Designing a minibinder for ATP synthase subunit delta

This site on bacterial ATP synthase subunit delta poses a problem of mixed chemistry. Its largely helical surface sets phenylalanines, leucines and isoleucines among acidic and basic side chains, so a binder must cover greasy patches while accommodating the charges beside them.

Target sequence: MLKGTALAKRVVKVLLNKLEGNTTEQVKFLEFLKILSELYRKNKPFRDLVLNEEIPLEDKEKFFEDFVQRLDLENKQLAKELLVFLTKNHGFKYLSLVIRAYQYELENVLGTVKAEIESASELPQEIKDNLVKVLERKLGKKVETTFAVNPELIGGFVVKTTSFVVDASVKNLLKELAMKI

Starting binder, 66 residues: WSFRLFSSSLRKFSAKFRLYAVKYTKKGGERKVRFVFEVEGKYYLYERGRPKVEIDREEAEKILKQ

Structure prediction before any mutation:
Amino acid sequence: MLKGTALAKRVVKVLLNKLEGNTTEQVKFLEFLKILSELYRKNKPFRDLVLNEEIPLEDKEKFFEDFVQRLDLENKQLAKELLVFLTKNHGFKYLSLVIRAYQYELENVLGTVKAEIESASELPQEIKDNLVKVLERKLGKKVETTFAVNPELIGGFVVKTTSFVVDASVKNLLKELAMKI
Amino acid sequence: WSFRLFSSSLRKFSAKFRLYAVKYTKKGGERKVRFVFEVEGKYYLYERGRPKVEIDREEAEKILKQ
Repeated sequence: MLKGTALAKRVVKVLLNKLEGNTTEQVKFLEFLKILSELYRKNKPFRDLVLNEEIPLEDKEKFFEDFVQRLDLENKQLAKELLVFLTKNHGFKYLSLVIRAYQYELENVLGTVKAEIESASELPQEIKDNLVKVLERKLGKKVETTFAVNPELIGGFVVKTTSFVVDASVKNLLKELAMKI
Repeated sequence: WSFRLFSSSLRKFSAKFRLYAVKYTKKGGERKVRFVFEVEGKYYLYERGRPKVEIDREEAEKILKQ
């Protein structure tokens, strides 16, 4: 029924399986997916290439081969196969869904959560370090943080993560962080 | 939700890559495919049935104006 969800699950499963044991490459493929999404959104000739079914796959593959050979990826064949798969299955329009699904599973594999922390004013370094420690303790995972100032906040801070599954945990975490700070 | 991108080498390549044109025609059952792209300041032309070739900027601009 939902083609995008099924396509995304298949891509994620294949990438994690093919790249099992190679954490660096798994993360590089997340970046590769993001580059493809940006290219598809911003480059009309690229969209024309991948969407036009009258262009033989053989000619598309000549471009894909040259493109992936220039990337800093170990598994260039897998990258080309992904491009061919997305082309044949009209999957480029679902890249945002693929990226979210892959990043979610990759965070589970790596035990690392990426978080953006917004505050009303610049936080002292001591507070930043303590926030990271509290987040890691509450989430049970290593946390990579980015700090930004949002003047529209009344006070305190807001933690944004890619995992909506833990909204209740994040809310309680914010209460705990506010108490320690 | 927002994230920082991890690998700068892939992002640097993406910033230096431009696909400029894809031309497809079908005449009498024969397909003609041509595309022009740039990577790291070098221009390339692909035409169906021929090896990819490097072309200079002047030739690329001439083709893109067609």

All structures and outcomes here come from computation, and none from experiment. Every mutation is made in the binder, and each mutant is compared with the parent, the best design so far.

Binder F17, in the first strand, lies against target L39, F63 and F67. Does F17->N weaken or strengthen association with the target?

Result: it is predicted to weaken it greatly. The mutant has no reliably modelled pose. A small polar amide is probably a poor substitute for a ring covering three hydrophobic side chains.

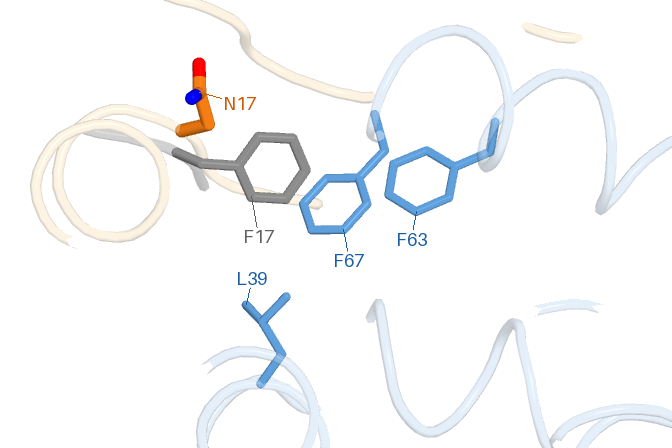
F17->N beside target L39, F63 and F67, with the old side chain gray, the new one orange and target residues blue. These views use one predicted model apiece and draw its polar contacts as dashes; the text follows the consensus of the predictions, so the two can differ.

Binder F3, in the N-terminal loop, touches target Q103 and T162. In which direction does F3->D shift affinity?

Result: neither; predicted affinity is about unchanged. The aspartate finds no lasting contact, which suggests that the ring contributes little. The parent stays.

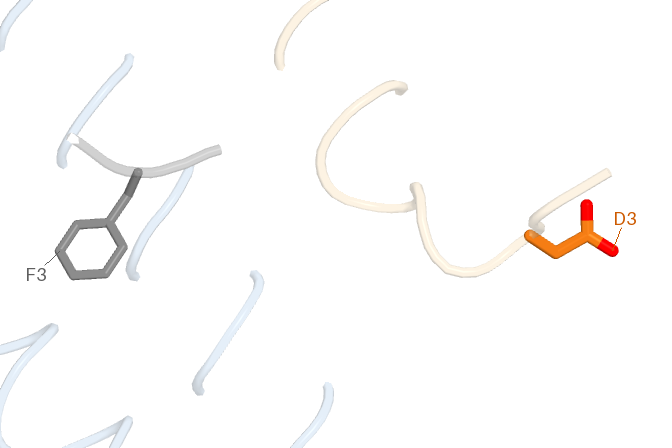
F3->D, with the old binder laid onto the new pose and no target residue near enough to draw.

Binder Y46, in the third strand, hydrogen-bonds to target D59 and rests against D59 and K62. Does Y46->L give a better, worse or equivalent binder?

Result: equivalent, by prediction, so the parent stays. Leucine touches target K62 and F63, and binder R50 gains a backbone hydrogen bond to K62, while a few contacts elsewhere lapse. The gains may offset the losses.

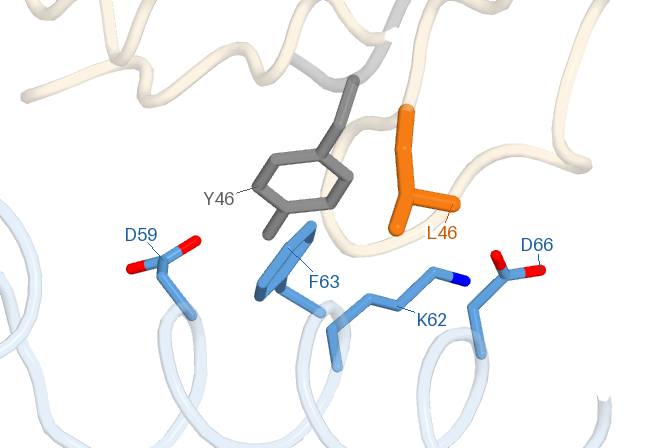
Y46->L with target D59, K62, F63 and D66.

Binder Y24, in the first strand, hydrogen-bonds to the backbone of target E54 and packs against E54 and I55. Does Y24->H weaken or strengthen association?

Result: it weakens it in the model, and the pose becomes uncertain. The smaller, more polar ring may cover I55 less well.

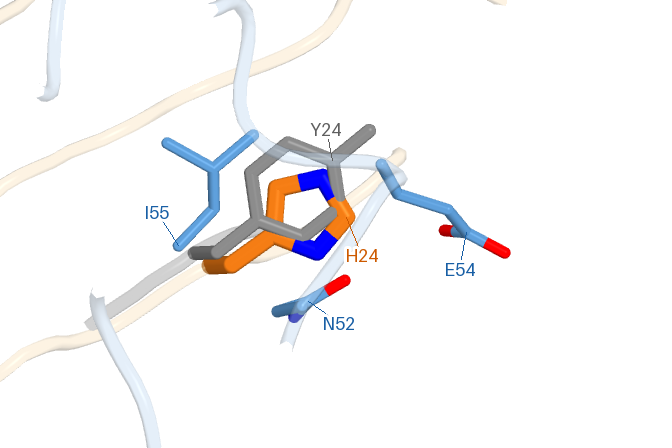
Y24->H with target N52, E54 and I55.

Which way does affinity move when the same tyrosine, beside target E54 and I55, undergoes Y24->M?

Result: downward; affinity likely drops. Again no dependable pose emerges. Hydrophobicity alone seems insufficient, perhaps because methionine is so flexible.

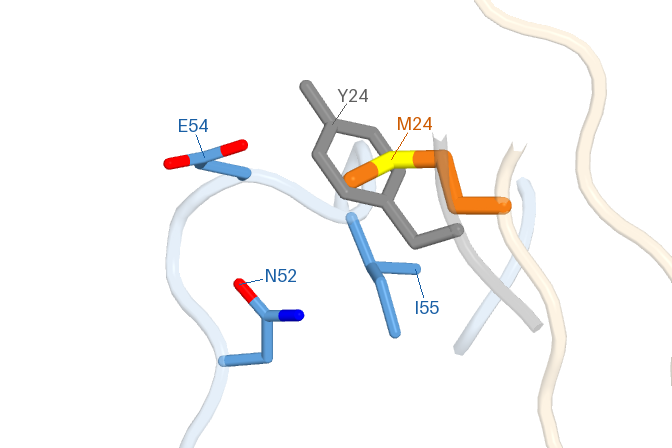
Y24->M with target N52, E54 and I55.

Y24->K puts a positive charge where the ring meets target E54 and I55. Is this a better, worse or equivalent binder?

Result: a much worse binder, as computed, with no trustworthy pose. Any attraction to E54 apparently fails to repay the lost packing.

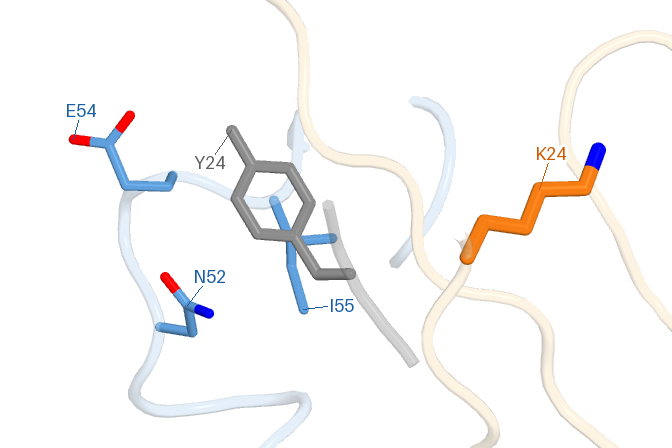
Y24->K, laid onto the parent's pose, with target N52, E54 and I55.

Binder F37, in the second strand, packs against target F63 and D66. Does F37->N weaken or strengthen association?

Result: it is expected to weaken it sharply. The binder can no longer be placed with confidence. As at position 17, asparagine probably leaves target F63 poorly covered.

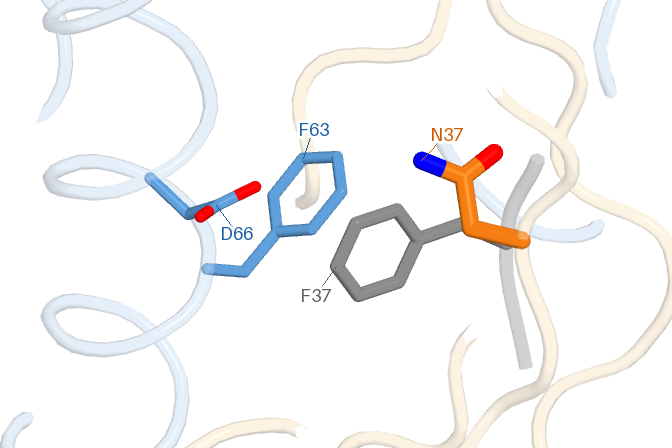
F37->N, laid onto the parent's pose, with target F63 and D66.

Y24->R replaces the ring against target E54 and I55 with a long chain ending in a flat, charged group. In which direction does affinity shift?

Result: steeply downward, by prediction, and the pose is unreliable. As with lysine, a flexible cation seems ill suited to the spot beside I55.

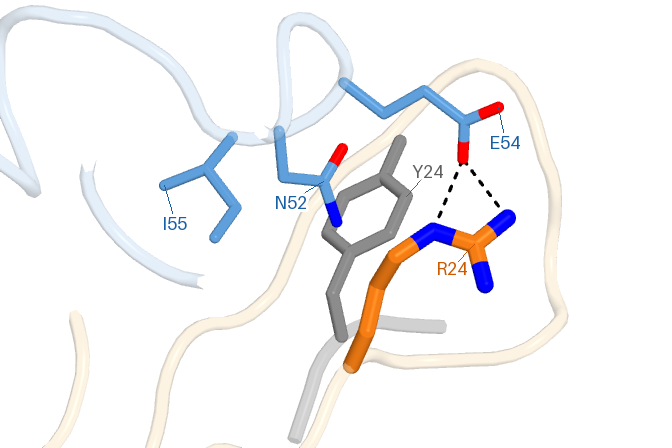
Y24->R with target N52, E54 and I55.

Binder F6, in the N-terminal loop, touches target V27, while F37 lies on target F63 and D66. Do F6->S and F37->W together give a better, worse or equivalent binder?

Result: a far better predicted binder, which becomes the parent. S6 makes no steady contact. W37 keeps the packing and adds a hydrogen bond to D66, and binder F35 gains target K60. An indole, with its broad face and NH donor, plausibly suits a phenyl ring next to a carboxylate, but neither mutation is tested alone, so the credit cannot be assigned.

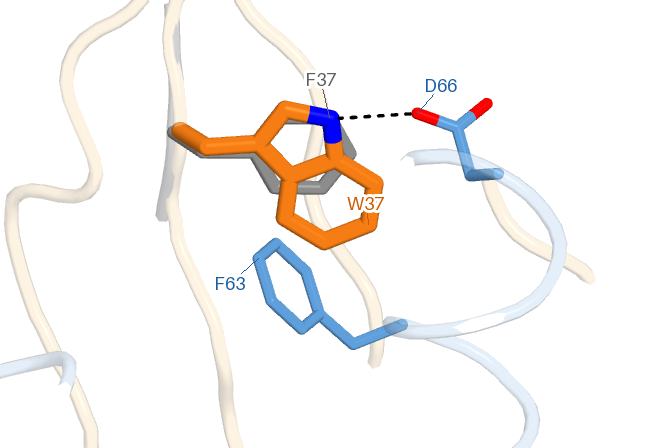
F37->W with target F63 and D66.

Binder W37 now covers target F63 and D66 and hydrogen-bonds to the latter. Does W37->K weaken or strengthen association?

Result: the model has it weakening severely, with no convincing pose. Lysine could pair with D66, but its failure, like asparagine's, suggests that this position needs a large nonpolar face.

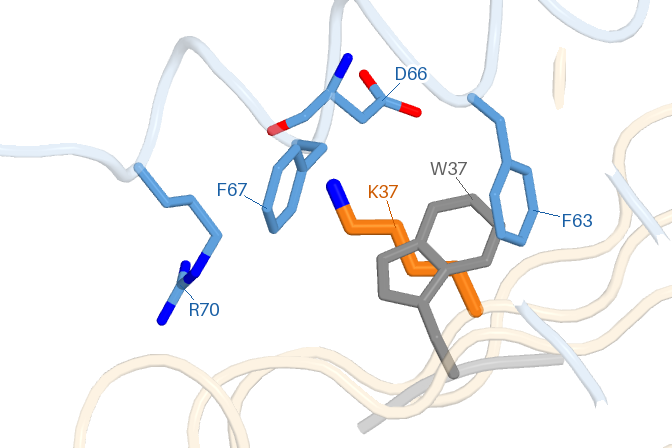
W37->K with target F63, D66, F67 and R70.

In this parent, binder F3 only grazes target V27. Which way does F3->Y shift affinity?

Result: downward; affinity likely falls. Tyrosine reaches target L110 and binder L19 gains target L49, but binder Y44 loses target R70 and binder K52 no longer packs on target D66. These distant changes do not readily explain why an added hydroxyl should hurt.

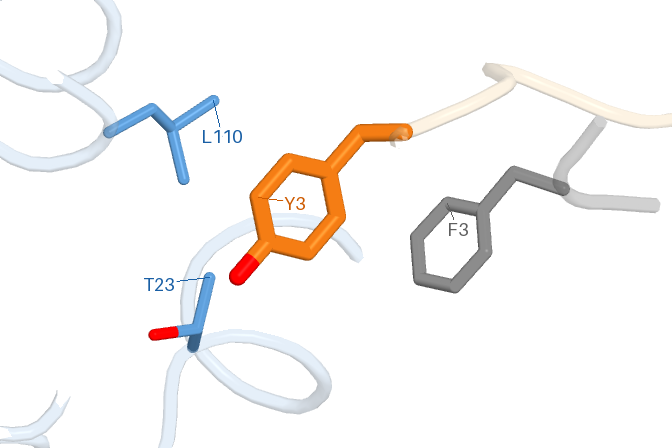
F3->Y, with the old binder laid onto the new pose, near target T23 and L110.

Binder F13, in the helix, packs against target F67, R70 and L71, and binder R48, in a loop, forms salt bridges with target E58 and D59. Do F13->Q and R48->H together give a better, worse or equivalent binder?

Result: about equivalent in the model, and neither is kept. Q13 touches L71 and hydrogen-bonds to the backbone of target D72, while H48 hydrogen-bonds to D59. Binder S9 and Y44 lose hydrogen bonds, and binder F17 gains R70. New contacts may compensate for old ones, though the separate effects are unknown.

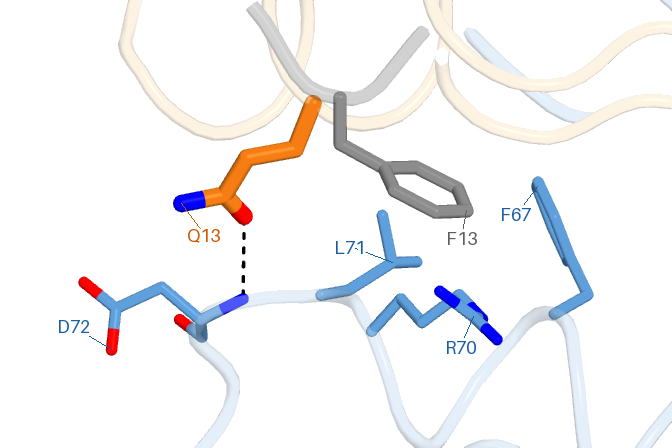
F13->Q with target F67, R70, L71 and D72.

Binder K52, in a loop, packs against target D66 and forms a salt bridge with it, close to target R70. Does K52->I weaken or strengthen association?

Result: it is predicted to strengthen it, and this mutant becomes the parent. Isoleucine still touches D66. Relief of repulsion from R70 may outweigh the lost salt bridge, even though binder R11 also loses its bridge to target E31 and binder Y44 its hydrogen bond to R70.

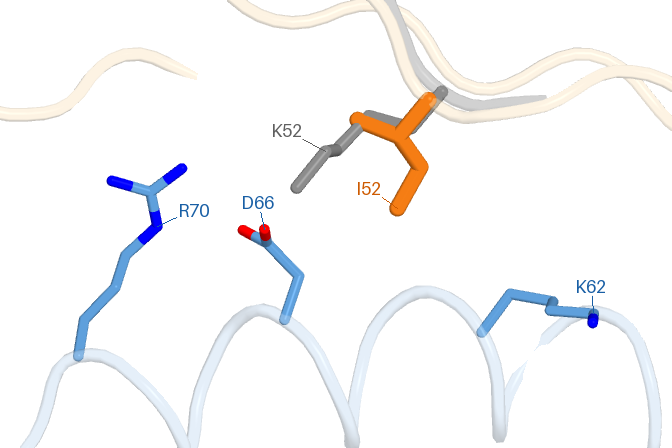
K52->I with target K62, D66 and R70.

Binder Y24 still packs on target E54 and I55 and hydrogen-bonds to the E54 backbone. In which direction does Y24->I shift affinity?

Result: neither; affinity is likely much the same, and tyrosine stays. Isoleucine keeps both packing partners, and binder R31 takes over the hydrogen bond while letting go of target P56. Although the parent has changed since the earlier substitutions here, the series suggests that a fairly rigid, largely nonpolar side chain matters more than the hydroxyl.

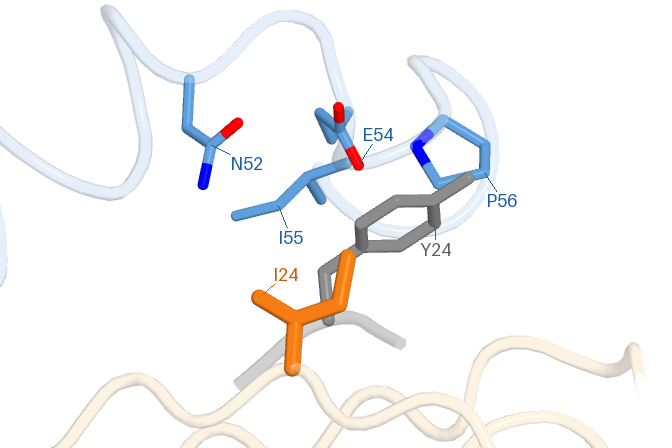
Y24->I with target N52, E54, I55 and P56.

Binder V22, in the first strand, sits against target P45 and L49. Does V22->F give a better, worse or equivalent binder?

Result: a far worse binder, by prediction. The ring touches target D48, L49 and I55 but leaves P45, while binder R31 loses target P56 and binder R48 its salt bridge to target E58. The extra bulk probably disturbs the fit along this edge.

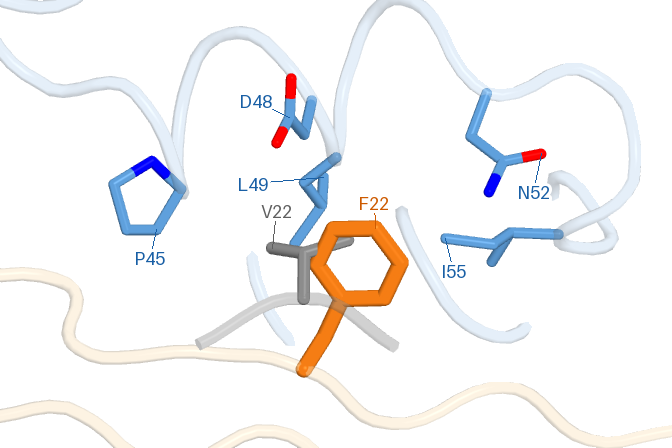
V22->F with target P45, D48, L49, N52 and I55.

Binder Y20, in the first strand, just brushes target P45. Does Y20->L weaken or strengthen association?

Result: it strengthens it in the model, and the mutation is kept. Leucine makes equally little contact with P45, so the contacts do not explain the gain.

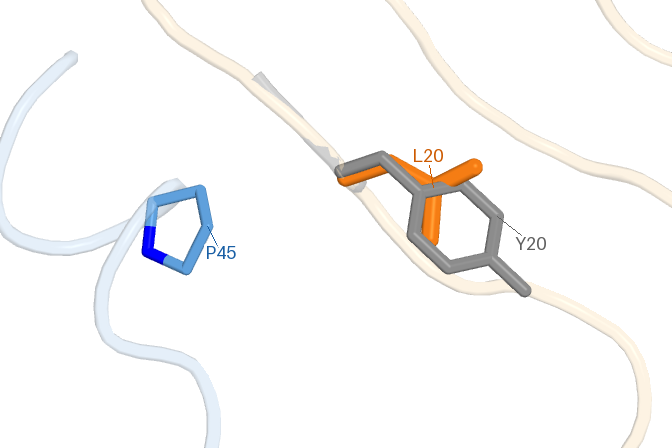
Y20->L with target P45.

The best design overall carries F6->S, Y20->L, F37->W and K52->I. It is predicted to bind far better than the starting binder, with a confidently modelled interface.

Final sequence: WSFRLSSSSLRKFSAKFRLLAVKYTKKGGERKVRFVWEVEGKYYLYERGRPIVEIDREEAEKILKQ

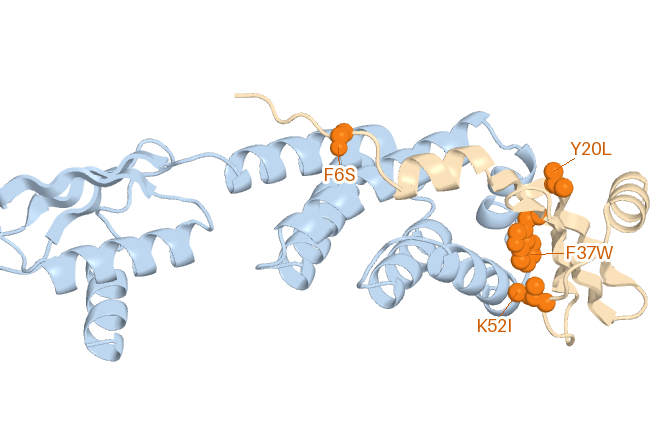
The final complex, with the target pale blue, the binder pale orange and the side chains that differ from the start as orange spheres.

The predictions favor a binder that covers the hydrophobic patch around target F63 with large rings: phenylalanine at binder position 17 and an aromatic at 37, where tryptophan can also hydrogen-bond to target D66. Near target P45, L49 and I55, they favor compact valine at binder position 22 and tyrosine or isoleucine at 24. Isoleucine is preferred to lysine at binder 52, near target R70, and leucine to tyrosine at binder 20. Binder L10, L19 and F35 add nonpolar contacts, but are untested.

Binder position 46 tolerates leucine, 13 and 48 tolerate a joint change, and 3 accepts aspartate, though tyrosine fares worse there. The predictions argue against asparagine at 17 or 37, a bulky ring at 22, histidine or methionine at 24, and a positive charge at 24 or 37, however inviting the neighboring acids look.